# Mutating a minibinder against a Sphingomonas NUDIX hydrolase

The target is a NUDIX hydrolase from Sphingomonas.

Target sequence: MTLQSAAIPYRIDEAGEVAVLLVSSRTQGRWILPKGKIGARMMARRSAEREAFEEAGVLGRIGREPVGSYRQPIGGGTDRGEVLVVHAFALRVTDELDVWQEMHQRQRKWFTIKEALRAVRDPEIKKMIRKFRSYLKQSARSEMPSAAD

Starting binder: SSLERKAEKFITKSAKKFAKMLKKIRKKGKITEKDLEKFLRELSKELWEFLDLIPASDDDDEVLDAGTSSIKSFLKYFSKIIKKEFRRLRRRR

Computed backbone of the complex, before any changes:
Amino acid sequence: MTLQSAAIPYRIDEAGEVAVLLVSSRTQGRWILPKGKIGARMMARRSAEREAFEEAGVLGRIGREPVGSYRQPIGGGTDRGEVLVVHAFALRVTDELDVWQEMHQRQRKWFTIKEALRAVRDPEIKKMIRKFRSYLKQSARSEMPSAAD
Amino acid sequence: SSLERKAEKFITKSAKKFAKMLKKIRKKGKITEKDLEKFLRELSKELWEFLDLIPASDDDDEVLDAGTSSIKSFLKYFSKIIKKEFRRLRRRR
């Protein structure tokens, strides 16, 4: 079992609409989360921050605990039990860089949650995006009693 | 503090490398995608090696922001300058 971490880079606009930032995969050009191997002696959330910086050109505030995890087959199929497990962390984007390491290898694009669910082909990533939506509703409920203004 | 001194060292070293790259761009009139990618890869490696020195077991976003805010500002500034140089070199005719 191989462990990786991913960031779910997001923003909330003035109208309260949530958007997530996705990157294209290098091989098939599909919309995925920025992700990679967890560095030696590096915390999983720190590795997620690094991947967001390198692959998507963003900095922000990373959640302390993962939103959840999702599986990806290694080499396109792992009925033999070999899987890639990805721990996904919410990253509230504070800075979007105009130039970043993988800018010529990957596209990046902001999607509303609805748009992301339509654009993502991988069922495991779709499931993660739905879980992230629930995660945000739960966080918003916790902050709901604070008066706006 | 020790974190602030290390951040200043990183910024100084990175600024010197960045200045060399700008000088090369002005002399040659272009920068290749491979040159930029190599520079950014090295920058990211150094940045995350530096951040790896921060005690991470009890991460506090406020503490990390205070210790790395100058680095984030530098990265944002660097990114804008490089984008301007790419735009200039593409020849808008």

All structures and binding effects described here are computed, and only experiments could confirm them.

## Round 1: D65N

In silico, the D65N variant's affinity is about on par with the starting design's, which remains the lead. Binder Asp65, in helix 3, forms a salt bridge with target Arg61, whereas neutral Asn makes no lasting contact. The bridge therefore seems dispensable.

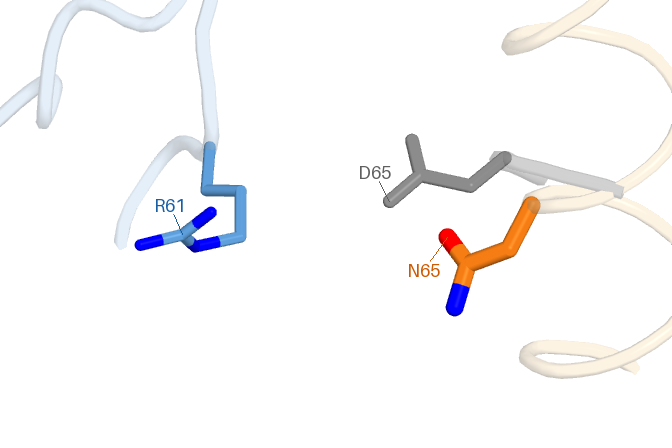
D65N beside target Arg61, with the old side chain gray, the new one orange and the target's residues blue. Each close-up shows one of several predicted models, with close polar atoms joined by dashes; the discussion ignores those that don't recur across predictions.

## Round 2: K80R

Once K80R is introduced, predicted binding is essentially unchanged, and the lead stays. In helix 3, Lys and Arg offer the same charge, and both only graze target Asp98.

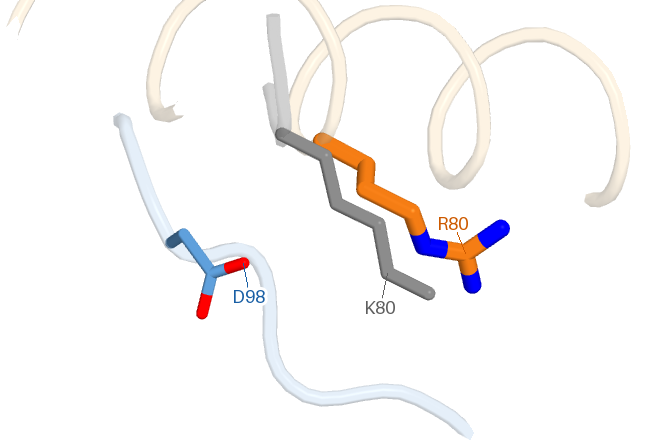
K80R near target Asp98.

## Round 3: D52N and D61Y

Should D52N and D61Y be adopted, the target is expected to be held more tightly, and this variant becomes the current lead. In helix 2, binder Asp52 only skims a target loop. Asn, whose amide can donate hydrogen bonds, engages the backbone of target Arg41 and Met43 and rests against Met42. In helix 3, Tyr61 replaces an unengaged Asp, hydrogen-bonding to target Arg45 and leaning on Arg64. Either mutation could supply the gain.

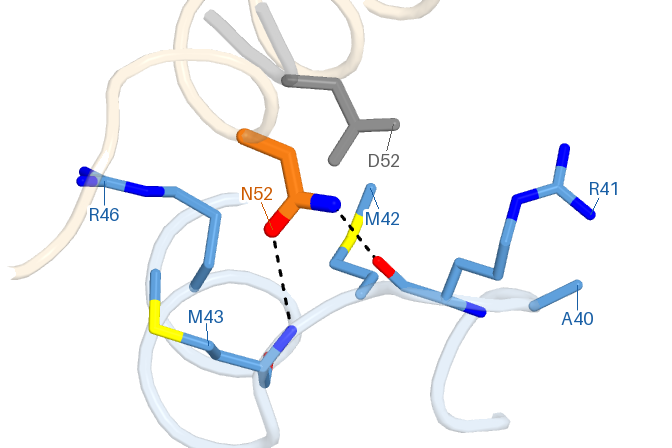
D52N with target Ala40, Arg41, Met42, Met43 and Arg46.

## Round 4: L36F and N52F

With L36F and N52F, the binder is modelled to hold the target far less firmly, and the pair is dropped. No reliable complex emerges. In the lead's helix 2, Leu36 touches target Val99 and Asn52 bonds to the target's backbone. Phe cannot make those bonds, and its bulk might crowd either site.

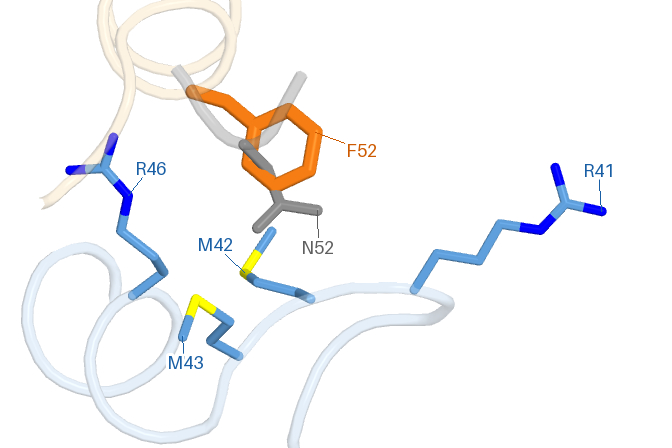
N52F with target Arg41, Met42, Met43 and Arg46.

## Round 5: E37Q and Y61F

In the E37Q/Y61F variant, predicted recognition is poorer, so the lead stands. Binder Glu37, in helix 2, hydrogen-bonds to target Gln105, but Gln only brushes that residue and Gln101. Phe61, lacking Tyr's hydroxyl, loses hold of target Arg45 and Arg64. Either loss could matter.

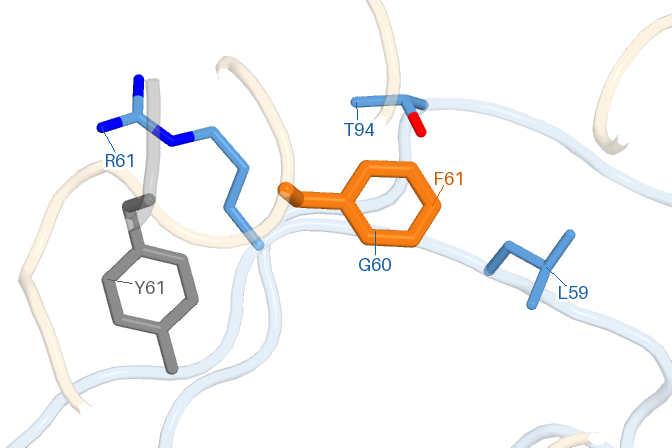
Y61F with target Leu59, Gly60, Arg61 and Thr94, the old binder overlaid on the new pose.

## Round 6: S44Q and D59F

In silico, affinity falls far below the lead's with S44Q and D59F, and both are discarded. Binder Ser44, in helix 2, nestles against target Phe53 and hydrogen-bonds to Glu54, while Asp59 in helix 3 has no stable partner. Gln may be too long for Ser's niche, but the variant's placement is too uncertain to tell.

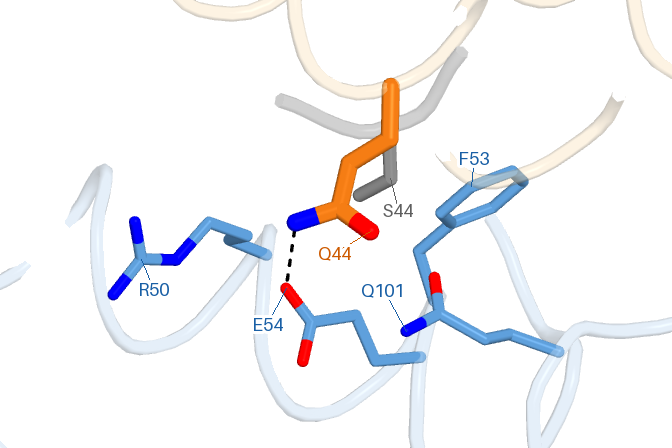
S44Q among target Arg50, Phe53, Glu54 and Gln101.

## Round 7: I25M

Once I25M is introduced, the binder is predicted to bind more tightly and becomes the current lead. Neither side chain at this helix 1 position engages the target, so the effect is presumably indirect. Binder Leu47 gains contact with target Phe53, and binder Asp59 forms salt bridges with target Arg45 and Arg46. Binder Tyr61 releases target Arg45 and Arg64, suggesting those contacts are not essential.

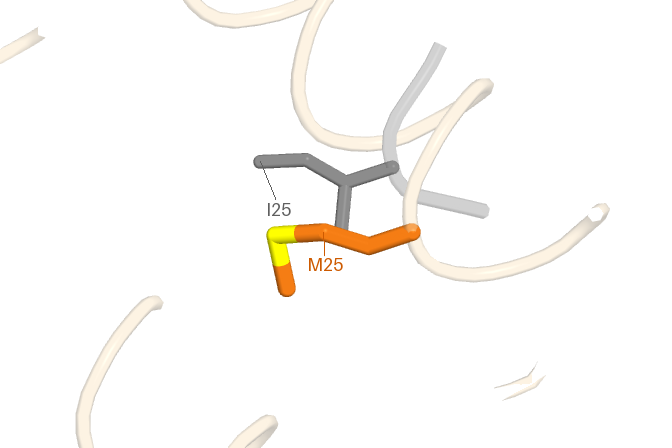
I25M, with no target residue near enough to draw.

## Round 8: L47V and N52M

Should L47V and N52M be adopted, the target is expected to be held more weakly, so the lead is retained. In helix 2, the shorter Val47 still reaches target Phe53, but Met52 loses Asn's backbone hydrogen bonds. Binder Ser44 also loses its bond to target Glu54. The missing polar contacts are a plausible cause, though neither mutation is tested alone.

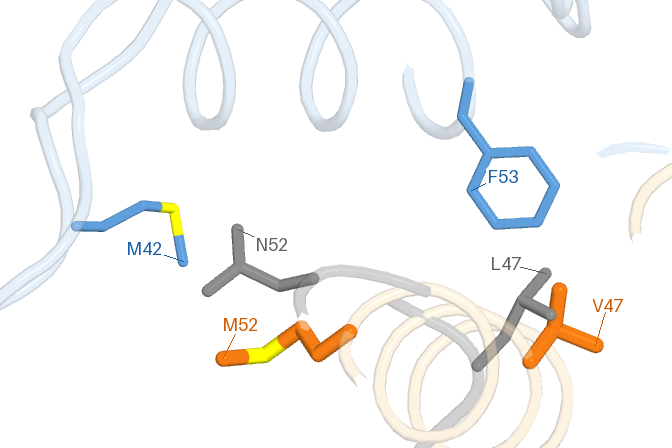
N52M and L47V with target Met42 and Phe53, the old binder overlaid on the new pose.

## Round 9: W48S and K83M

With W48S and K83M, the modelled grip is much weaker, and the pair is rejected. Binder Trp48, in helix 2, spreads across target Glu49, Arg50, Phe53 and Leu59. Ser leaves that surface largely uncovered, and binder Asn52 loses its backbone bonds. In helix 3, Met83 keeps Lys's contact with target Asp98 and adds Val99, but lacks the complementary charge. Losing the ring probably hurts, although both mutations may contribute.

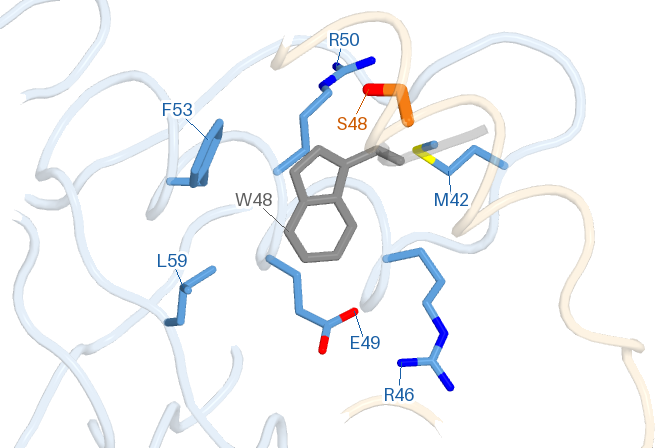
W48S with target Glu49, Arg50, Phe53 and Leu59.

## Round 10: E37N and L47F

In the E37N/L47F variant, computed recognition is far poorer, and the lead is unchanged. Binder Asn37, shorter than Glu, misses the hydrogen bond to target Gln105. Binder Phe47 gives up Leu's contact with target Phe53 and merely grazes Leu59. Helix 2 thus loosens at separate sites, either of which could explain the decline.

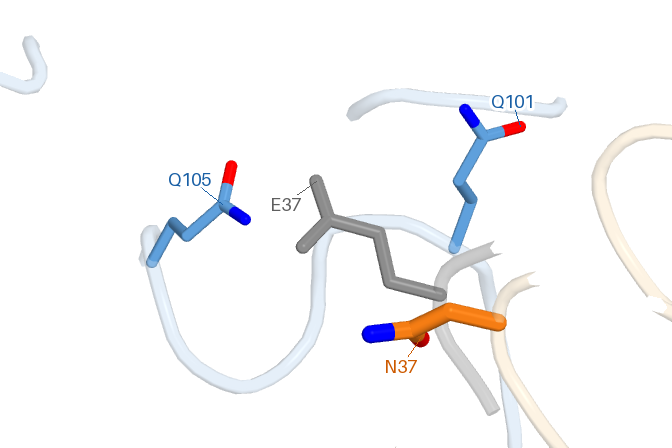
E37N near target Gln101 and Gln105.

## Round 11: K72H and F86I

In silico, affinity improves with K72H and F86I, making this the current lead. In helix 3, binder Lys72 only skirts target Leu59, Thr94 and Asp95, whereas His settles against Leu59 and Gly60. Position 86 stays peripheral, with Phe brushing target His104 and Ile brushing Val99. The compact His ring may fit its patch better, but the credit cannot be divided.

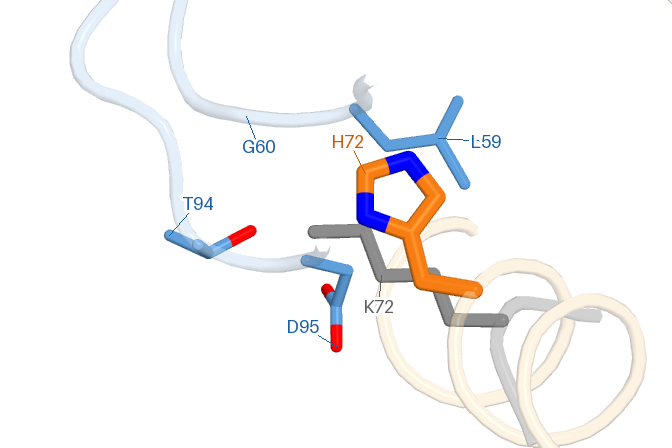
K72H with target Leu59, Gly60, Thr94 and Asp95.

## Round 12: K83Q

Once K83Q is introduced, the binder is predicted to be weaker, so Lys stays. Like Met earlier, Gln at binder position 83 touches target Asp98 and Val99. The added contact apparently cannot make up for losing a positive charge beside the acidic Asp98.

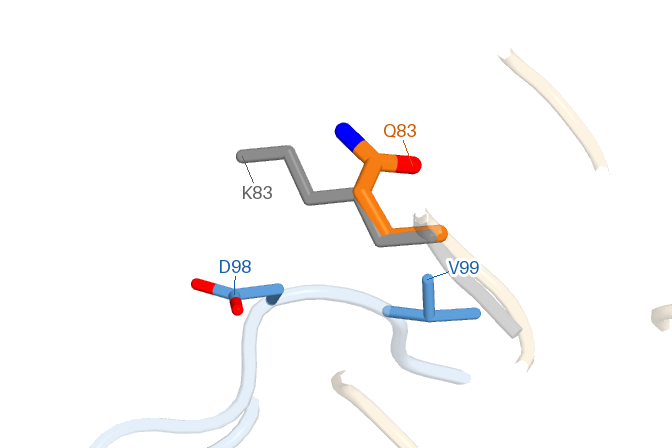
K83Q beside target Asp98 and Val99.

## Round 13: L36F and L40D

Should L36F and L40D be adopted, the target is expected to be held far more weakly, and neither is kept. The variant finds no dependable binding position. In the lead's helix 2, Leu36 skims target Met103 and Leu40 lies against Trp100 and Gln101. Burying Asp's charge there is probably costly, but L36F, shared with round 4, could also be responsible.

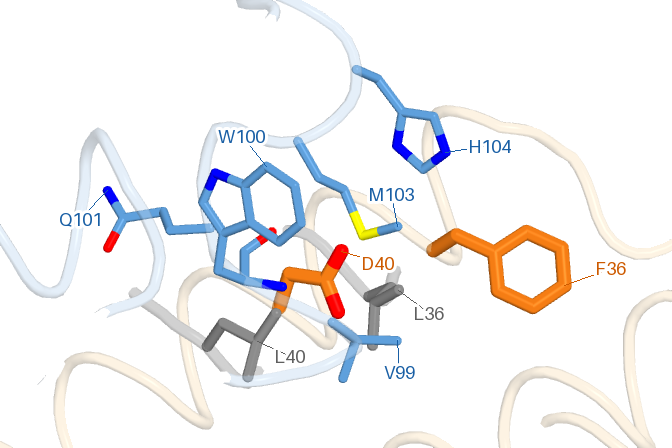
L40D and L36F with target Val99, Trp100, Gln101, Met103 and His104, the variant overlaid on the earlier design's pose.

## Round 14: P55S

With P55S, the binder is modelled to hold the target less firmly, so Pro remains. Binder Pro55, in the loop after helix 2, has no persistent target contact, while Ser touches target Met43 and hydrogen-bonds to Arg46. These gains do not explain the decline. Pro's rigidity may help shape the loop, and binder Ser79 also loses its bond to the backbone of target Asp98.

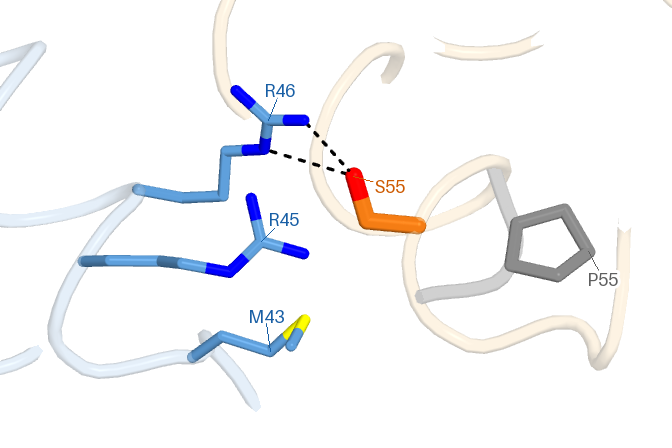
P55S near target Met43, Arg45 and Arg46.

## Round 15: L51K and A56W

In the L51K/A56W variant, predicted recognition is much poorer, and the lead stands. In helix 2, Leu51 only brushes target Arg46, while Lys forms a salt bridge with Glu49 and touches Leu59. In the binder's loop, Trp56 trades Ala's contact with target Met43 for Arg46. Binder Leu40 and Ser44 leave target Trp100 and Phe53, respectively, suggesting that the new side chains unseat helix 2.

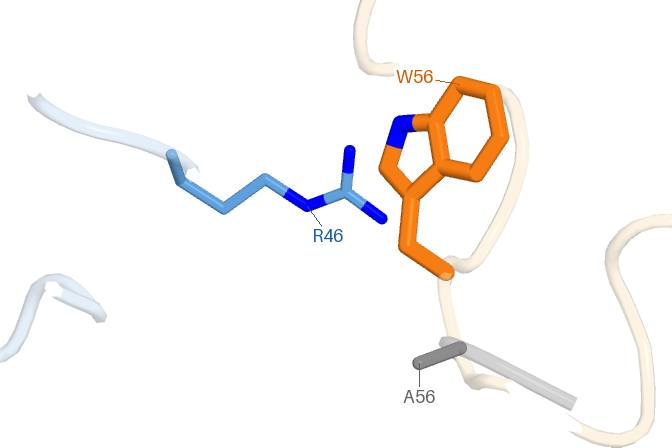
A56W beside target Arg46, the old binder overlaid on the new pose.

## Round 16: E37V and S79G

In silico, affinity drops sharply with E37V and S79G, and both are set aside. Binder Val37 cannot hydrogen-bond to target Gln105. In helix 3, binder Ser79 touches target Leu97 and bonds to the backbone of Asp98 and Val99. Gly loses those bonds and may also destabilize the helix, so either mutation could be costly.

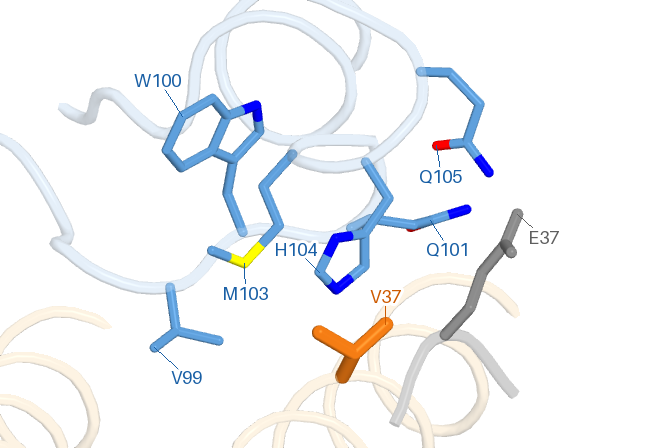
E37V with target Val99, Trp100, Gln101, His104 and Gln105.

## Round 17: E37I and W48F

Once E37I and W48F are introduced, predicted binding is far weaker, and the lead is retained. Binder Ile37 exchanges the hydrogen bond to target Gln105 for contacts with Gln101 and Met103, while binder Glu33 leaves target His104. Binder Phe48 preserves Trp's contacts with target Glu49, Arg50 and Phe53, which casts suspicion on position 37.

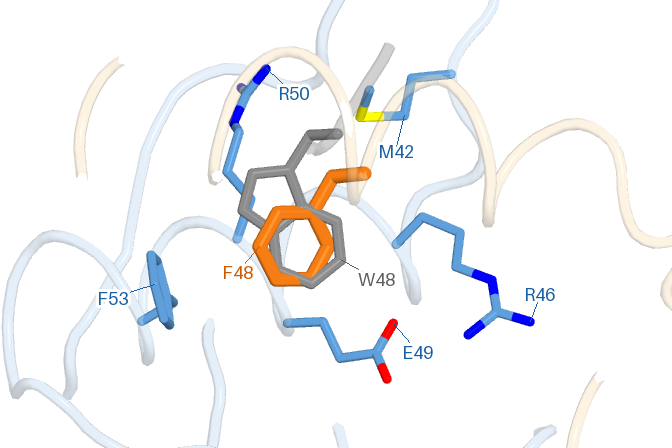
W48F, in the double mutant, with target Glu49, Arg50 and Phe53.

## Round 18: W48F

Should W48F be adopted alone, the target is expected to be held about equally tightly, so the lead keeps Trp. Phe again covers target Glu49, Arg50 and Phe53, suggesting that a smaller aromatic ring suffices. This points to E37I as the main liability in round 17.

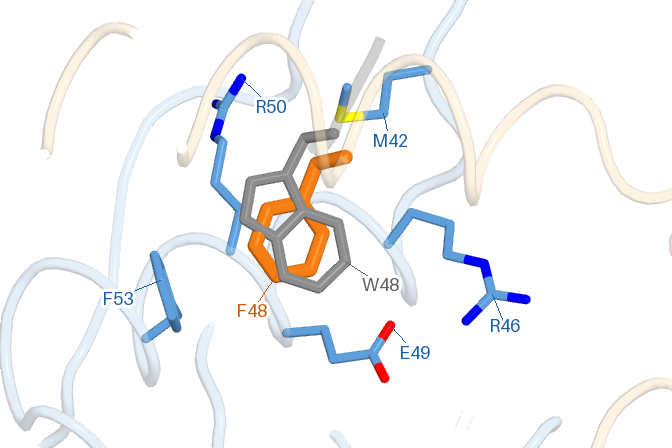
W48F alone, with target Glu49, Arg50 and Phe53.

## The final design

The best design is the lead from round 11, carrying I25M, D52N, D61Y, K72H and F86I. It is predicted to bind far better than the starting design, with a confidently modelled interface.

Final sequence: SSLERKAEKFITKSAKKFAKMLKKMRKKGKITEKDLEKFLRELSKELWEFLNLIPASDDDYEVLDAGTSSIHSFLKYFSKIIKKEIRRLRRRR

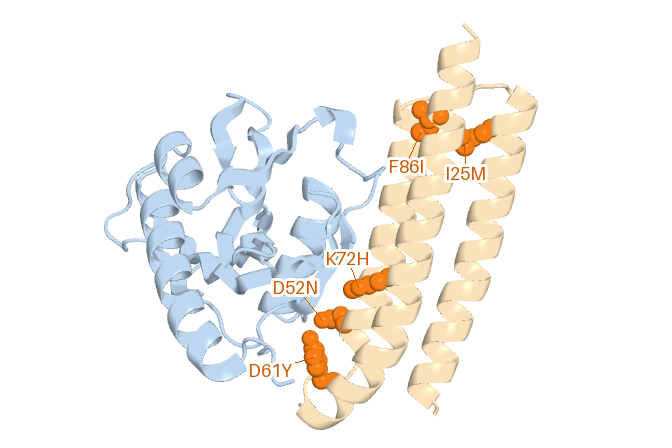
The final complex, with the target pale blue, the binder pale orange and the side chains that differ from the start as orange spheres.

## What this target wants from a binder

Along binder helix 2, the predictions favor Glu37 reaching target Gln105, hydrophobic Leu40 against target Trp100, small polar Ser44 at target Glu54, and Leu47 with an aromatic residue at 48 over target Phe53. Asn52 suits the exposed backbone at target Arg41.

In binder helix 3, they favor His72 against target Leu59 and Gly60, Ser79 bonding to the backbone of target Asp98 and Val99, and a positive charge at 83. Binder Lys76 also pairs with target Asp95, though it is never varied. Away from the interface, Met25 and Pro55 are preferred.

The clearest changes to avoid are Ile at binder position 37, neutral Gln at 83 and Ser at 55. Paired mutations, whose individual effects are less certain, also argue against extra bulk at 36, 44 or 56, a charge at 40, a tiny residue at 48, a hydrophobic one at 52 and Gly at 79. New contacts alone do not ensure better predicted binding, especially when established ones are displaced.